Mutations in a minibinder designed against a MogA/MoaB family protein

The surface covered by the binder combined charged helical side chains with loops containing proline, glycine and aromatic residues. It belonged to a MogA/MoaB family molybdenum cofactor biosynthesis protein from an Armatimonadota bacterium, and the sequence used may represent one domain of that protein. All complexes were modeled, so the structures and binding outcomes described here are predictions rather than measurements.

Target sequence: MIRVGVLSISSRSSRGDAEDAAGQRICALLPPGYCTTVEYSVVPNEVETIRVTLREWAARCDVVLTTGGTGLAANDITPEATRSVLDRECPGIAEAIRASGYARRPHAILSRGLAGTIGSCLVVNLPGGLVGVEEGMEVILPFLAHAVDVVKASGHH

Starting binder, 63 residues: SEELEEELRDIERLIRYARKMREVILAYIEEGGDPDSTARYIEGYLNLVDYIEERIREYRRKA

The predicted pose of the binder on its target:
């Protein structure tokens, strides 16, 4: 059973000013019996809050999926927060997500999402919005069990 | 209805996930993958198939 953390980065949603549609959609797309959501939170667009959460969850999740804060706006800082805590970057995952999005919507290449590892935990920045989350999940879910095994082998030395 | 259409779209997504998962498992086997790992991946695939069947039954009950 893959232990998944879902971290939504949205200042509006963290204040209760909007529903966390994207983060809730990730949770709804995780098939029971294959994955179990062990952590869910909505946090503001703040670098240190994201960094602390990713580090804490990496100790108890096999995968952390984030959504939000990956664009080019001034407060889109999820990639910077993520990069600061990754032990090893896996650009192929992020490239596959962007390529899948680009095939449908050319502006998908404006996303700055990353993927990589913190210890034995795989971290993936999914695109924002409902459609972006759905497309990103379609890319990663089929490989998730194998990816987790590979990451666990790489993280244990 | 809108609710039924959304449910059908979700079932279609789950079927696409299952088809891709099958491709990954077959590629792993072709590459000489570990038998114990292969068995776990097949179990996960079968759990997904069971879940799809549950969603189809629920959809039919509502339709």
């Amino acid at each position: 059973m893959i232990r998944v953390g879902v971290l939504s980065i949205s200042s509006r949603s963290s204040r209760g000013d909007a529903e966390d549609a994207a983060g809730q959609r990730i949770c709804a797309l995780l098939p029971p019996g294959y994955c179990t959501t062990v952590e869910y939170s909505v946090v503001p667009n703040e670098v240190e809050t994201i960094r602390v959460t990713l580090r804490e969850w990496a100790a108890r999740c096999d995968v952390v999926l984030t959504t939000g804060g990956t664009g080019l706006a001034a407060n889109d800082i999820t990639p910077e927060a993520t990069r600061s805590v990754l032990d090893r970057e896996c650009p192929g995952i992020a490239e596959a997500i962007r390529a899948s999005g680009y095939a449908r919507r050319p502006h998908a290449i404006l996303s700055r999402g990353l993927a990589g590892t913190i210890g034995s935990c795989l971290v993936v920045n999914l695109p924002g919005g409902l459609v972006g989350v759905e497309e990103g999940m379609e890319v990663i879910l089929p490989f998730l069990a194998h990816a987790v095994d590979v990451v666990k082998a790489s993280g244990h030395h | 209805s809108e609710e039924l259409e959304e449910e059908l779209r979700d079932i279609e997504r789950l079927i696409r996930y299952a088809r891709k998962m099958r491709e990954v498992i077959l590629a792993y086997i072709e590459e000489g993958g570990d038998p114990d790992s292969t068995a776990r991946y097949i179990e996960g695939y079968l759990n997904l198939v069971d879940y799809i069947e549950e969603r189809i039954r629920e959809y039919r009950r509502k339709a």

The binder lay against the target with two helices. Its first helix ran from target Arg25, Glu134 and Glu138 past Leu141, Pro142 and Phe143 to His146. Its second met target Ala145, His146 and Asp149 and the loop from Pro31 to Tyr34. Each variant carried one binder mutation and was compared with the reference, the best design up to that point, which was initially the starting binder.

G44L changed a glycine in the second helix that only grazed target Tyr34. The mutation was predicted to enhance affinity, and this variant became the reference. Leu44 packed against Tyr34. Glycine has no side chain, so the leucine probably filled vacant space beside the aromatic ring with nonpolar surface. Leucine also favors a helix more than glycine does, which may have contributed.

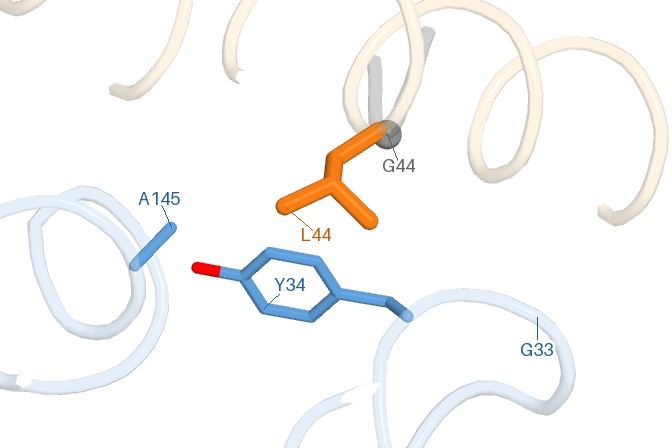
G44L is shown with target Gly33, Tyr34 and Ala145, with the old side chain in gray, the new one in orange and target residues in blue. Here and below, any dashes link polar atoms that lie close in one sampled model; the text follows the consensus of the predictions, so the two can differ.

E54R reversed the charge of a second-helix glutamate that had no stable contact with the target. As a predicted binder, the variant ranked alongside the reference, and it was not retained. Arg54 found no lasting partner either, which suggested that the position was too far from the target for its charge to matter.

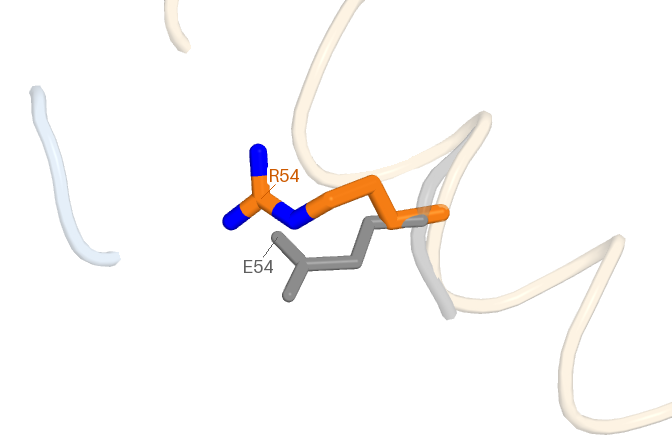
E54R is shown with no target residue near enough to be drawn.

R13M replaced a first-helix arginine that packed against target Glu134 and formed a salt bridge with it, while lying near the like charge of target Arg25. The modeled interface became neither stronger nor weaker, and Arg13 was kept. Met13 packed against target Leu29 and Glu134. The added nonpolar contact and the relief of repulsion may have offset the lost salt bridge.

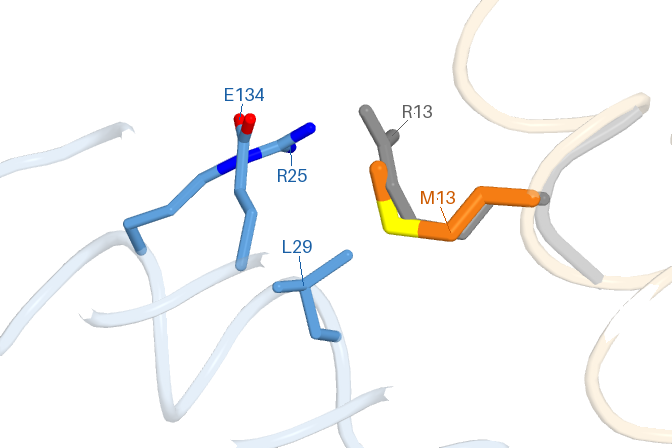
R13M is shown with target Arg25, Leu29 and Glu134.

R16Y altered the next turn of the same helix, where arginine formed a salt bridge with target Glu138. The complex was predicted to be about as tight as before, and the reference stood. Tyr16 made only marginal contact with Glu138, while binder Arg13 gained a salt bridge to that glutamate. Either the neighboring arginine compensated, or the original pairing had contributed little.

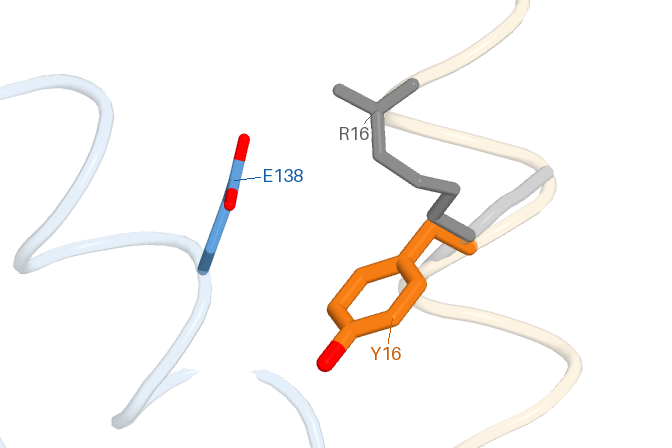
R16Y is shown with target Glu138.

Y28H put a smaller ring in place of the first-helix tyrosine that packed against target His146. The mutation was computed to be affinity-neutral and was not carried forward. His28 hardly reached His146. Since that contact faded without evident cost, the packing at this end of the helix was probably a minor part of the interface.

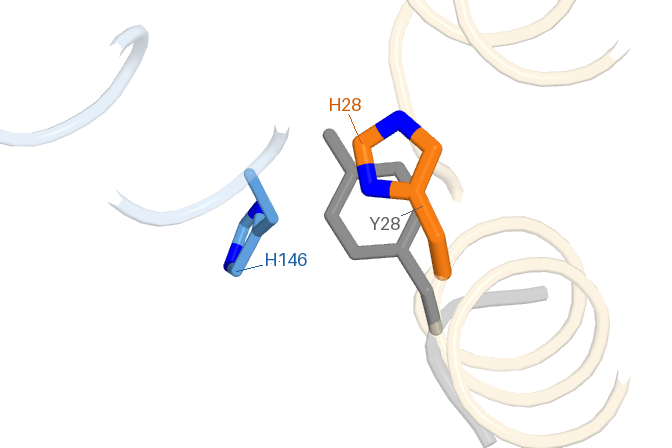
Y28H is shown with target His146.

D10P substituted proline for the first-helix aspartate that formed a salt bridge with target Arg25. The variant was predicted to bind less well than the reference and was discarded. It could not be placed on the target with confidence, so its contacts were unknown. Proline lacks the amide hydrogen needed for helical hydrogen bonding and may have distorted the helix. That effect could not be separated from the loss of the salt bridge.

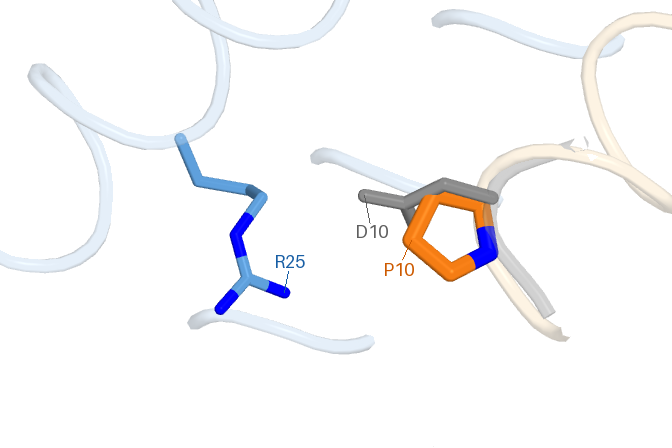
D10P is shown with target Arg25.

L14I exchanged a first-helix leucine, which packed against target Pro31 in the reference, for its isomer. The predicted strength of the interface was essentially unchanged, and Leu14 was kept. Ile14, which branches closer to the backbone, held no consistent contact with the target. The contact between Leu14 and Pro31 therefore appeared to be dispensable.

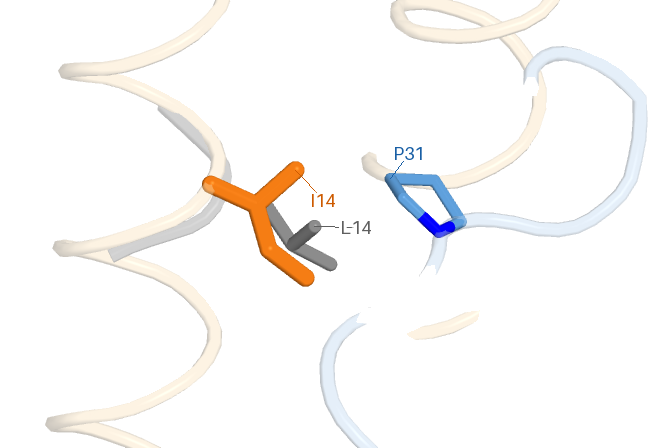
L14I is shown with target Pro31.

L48Q placed a polar amide at a second-helix position where leucine also packed against target Pro31. The complex was predicted to be weaker, and the mutation was dropped. Modeling gave no reliable binding arrangement from which to read new contacts. A plausible explanation was that glutamine covered the nonpolar proline ring poorly, since burying an amide is costly unless it finds hydrogen-bond partners. The contrast with position 14 suggested that residues touching the same target side chain need not matter equally.

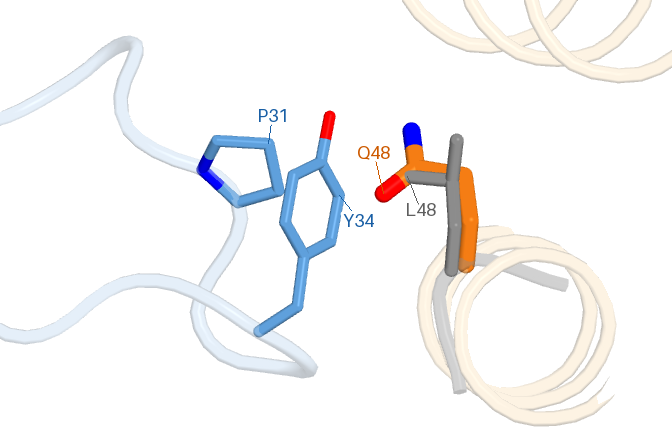
L48Q is shown with target Pro31 and Tyr34.

L44N replaced the leucine that packed against target Tyr34 with a polar residue of similar size. The mutation was predicted to reduce affinity, so Leu44 remained. Asn44 still packed against Tyr34, and the list of contacts alone did not explain the result. Taken with the glycine comparison, it suggested that the position benefited from nonpolar bulk, beyond simply reaching the ring. Asparagine, like glycine, is also a poorer helix former than leucine.

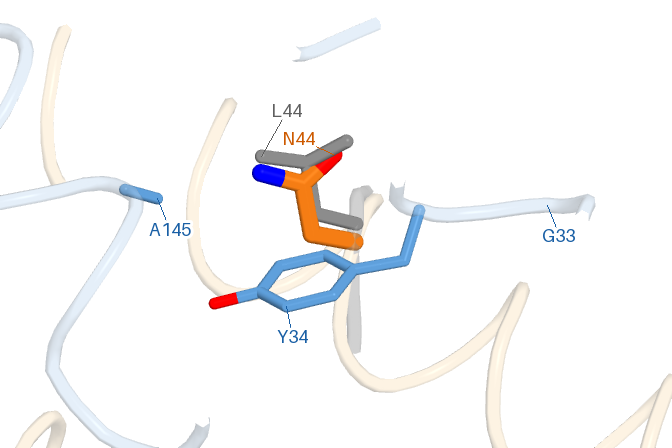
L44N is shown with target Gly33, Tyr34 and Ala145.

Y17M changed a tyrosine in the middle of the first helix that packed against target Glu138 and Leu141. The variant ranked above the reference as a predicted binder and took its place, carrying Leu44 with it. Met17 kept the contact with Leu141, left Glu138 and packed against target Pro31 and Pro142. The flexible, nonpolar side chain probably fitted between these hydrophobic residues better than a rigid ring with a hydroxyl group.

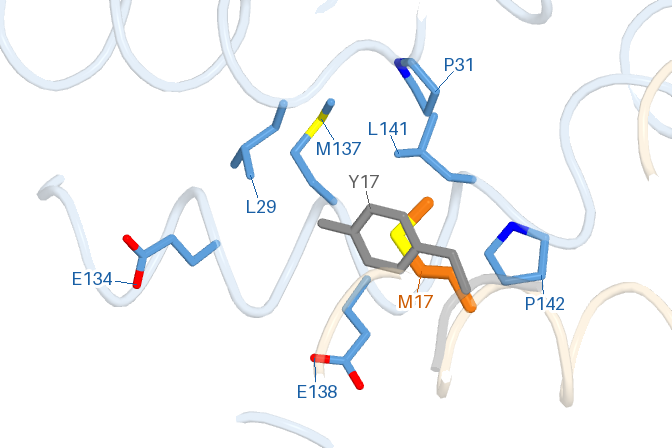
Y17M is shown with nearby target residues, including Pro31, Glu138, Leu141 and Pro142.

M21F introduced an aromatic ring one turn further along, where methionine packed against target Tyr34 and Pro142. The interface was predicted to become stronger, and this variant, which also held Leu44 and Met17, became the reference. Phe21 preserved those contacts and extended to target Ala145. The larger side chain likely filled the space more completely, and aromatic faces pack well against tyrosine and proline rings.

Contacts also shifted elsewhere in this variant. Binder Leu14 packed against Pro31 again, a contact that had lapsed in the preceding reference. Binder Glu6 gained a salt bridge with target Arg25 while approaching the like charge of target Glu134. These changes may have reflected a small adjustment in how the first helix was seated.

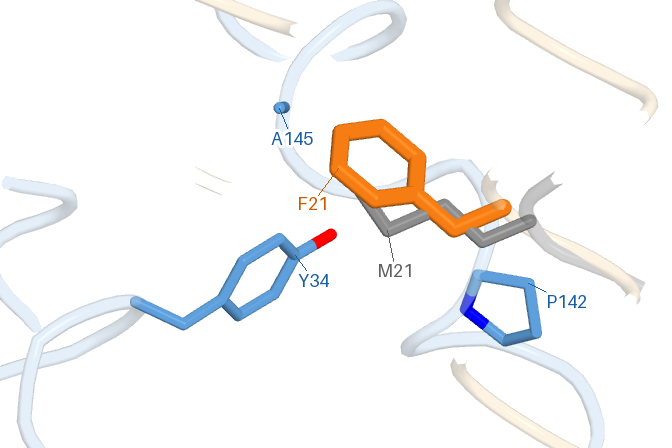
M21F is shown with target Tyr34, Pro142 and Ala145.

E6Q removed the charge from that glutamate, which paired with target Arg25 and lay near Glu134. The modeled complex was no different in tightness, and the mutation was not adopted. Gln6 only brushed Arg25. An attraction and a repulsion had been removed together, and they may have roughly canceled.

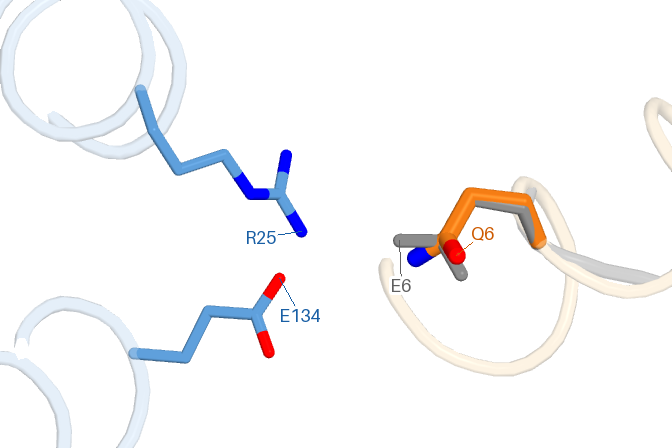
E6Q is shown with target Arg25 and Glu134.

K62R exchanged one basic residue for another near the binder's C terminus, where the lysine made no persistent contact with the target. Its predicted effect on affinity was neutral, and Lys62 was kept. Arg62 likewise stayed clear of the target, as was reasonable for a conservative change outside the interface.

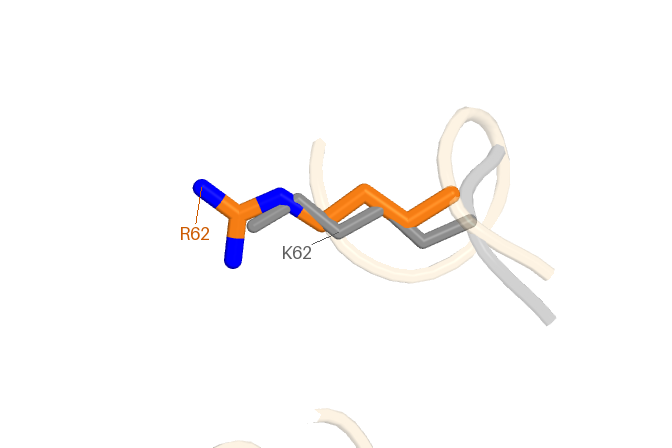
K62R is shown with no target residue within drawing range.

L46K put a positive charge in place of a second-helix leucine with no sustained target contact. The variant was expected to bind about as well as the reference and was set aside. Lys46 did not engage the target either. Although it lay between interface residues 44 and 48 in sequence, the turn of the helix presumably pointed it elsewhere, so a polar substitution was tolerated here.

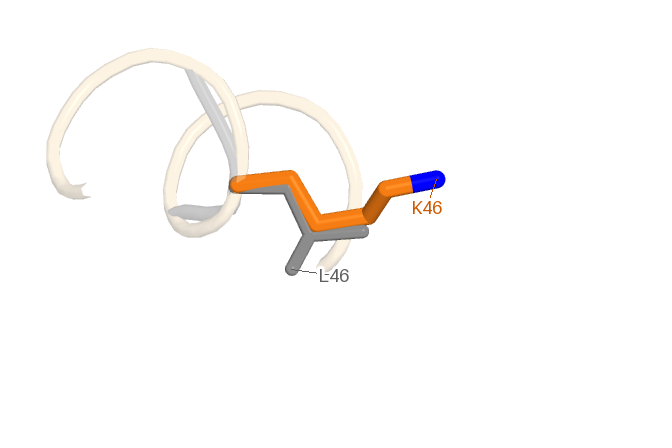
L46K is shown without target residues, as none lay close by.

E43Q neutralized a second-helix glutamate that also had no regular partner on the target. The computed interface neither gained nor lost strength, and the reference was unchanged. Gln43 formed no stable contact. Its proximity in sequence to Leu44 evidently gave it no comparable role.

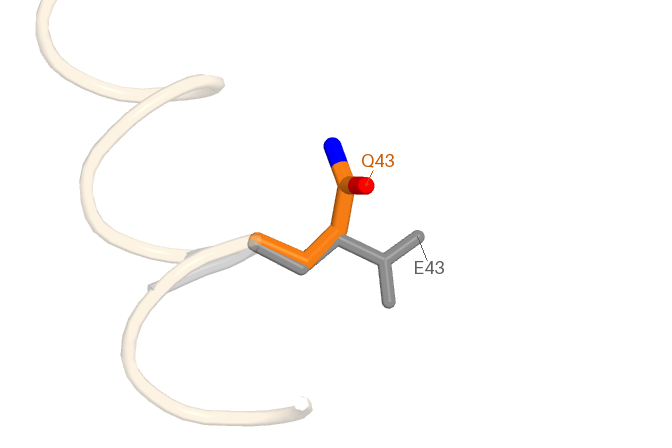
E43Q is shown with no target residue close enough to appear.

E6A shortened to a methyl group the glutamate that bridged to target Arg25 and sat near Glu134. The complex was predicted to be as tight as the reference, and Glu6 was kept. Ala6 had no lasting contact with the target. This agreed with the glutamine variant and indicated that the position made little net contribution. It also implied that the salt bridge gained with M21F was unlikely to explain that improvement.

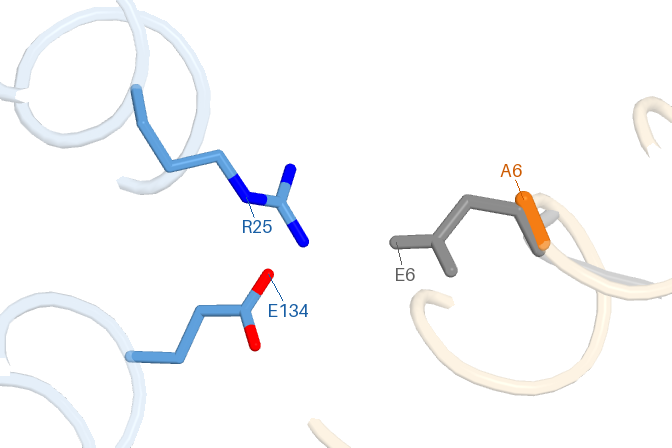
E6A is shown with target Arg25 and Glu134.

F21V placed a small branched side chain where phenylalanine packed against target Tyr34, Pro142 and Ala145. The mutation was computed to be affinity-reducing and was rejected. Val21 still touched Tyr34 and Pro142 but did not reach Ala145. In addition, binder Met17 lost its packing against Pro142, and binder Leu48 lost a contact with Tyr34. Phenylalanine had thus been favored over both methionine and valine, probably because its bulk filled the site and supported the neighboring side chains.

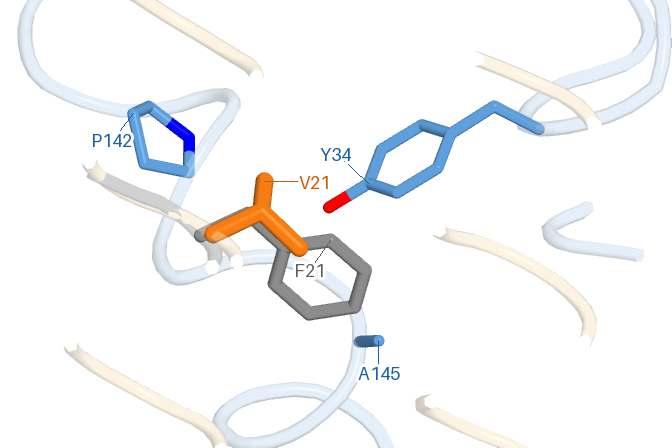
F21V is shown with target Tyr34, Pro142 and Ala145.

R16V replaced the arginine that formed a salt bridge with target Glu138 by a short nonpolar residue. In predicted binding the variant ranked level with the reference, and Arg16 was kept. Val16 made no consistent contact with the target. With both tyrosine and valine tolerated, this salt bridge appeared unnecessary, perhaps because exposed charges are already well stabilized by water.

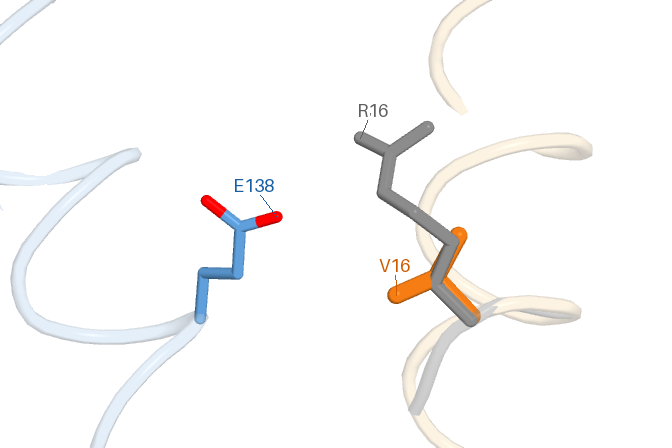
R16V is shown with target Glu138.

The best design overall combined G44L, Y17M and M21F. It was predicted to bind far better than the starting design, and its interface was modeled with confidence.

Final binder: SEELEEELRDIERLIRMARKFREVILAYIEEGGDPDSTARYIELYLNLVDYIEERIREYRRKA

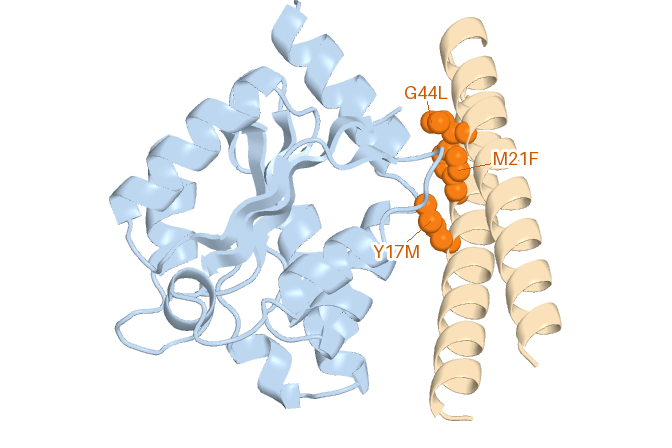
The whole final complex is shown with the target in pale blue, the binder in pale orange and the side chains that differ from the start as orange spheres.

Overall, the predictions favored close nonpolar packing on the target patch formed by Pro31, Tyr34, Leu141, Pro142 and Ala145. On the binder's first helix, this meant a flexible methionine at position 17, which in the final model touched Pro31, Tyr34, Leu141 and Pro142, and a large aromatic residue at position 21 that reached Ala145. On the second helix, it meant leucines at positions 44 and 48, covering Tyr34 and Pro31. Other binder contacts were present from start to finish but were never tested. These included the salt bridge from Arg40 to target Asp149, the hydrogen bonds from Tyr41 to target His146 and Asp149, and the hydrogen bond from Asn47 to the backbone of target Gly33.

The predictions were largely indifferent to the substitutions tried at the charged positions 6, 13 and 16, at positions 14 and 28, and away from the interface. They disfavored polar amides at 44 and 48, glycine at 44, tyrosine at 17, a small side chain at 21, and proline within the first helix at position 10.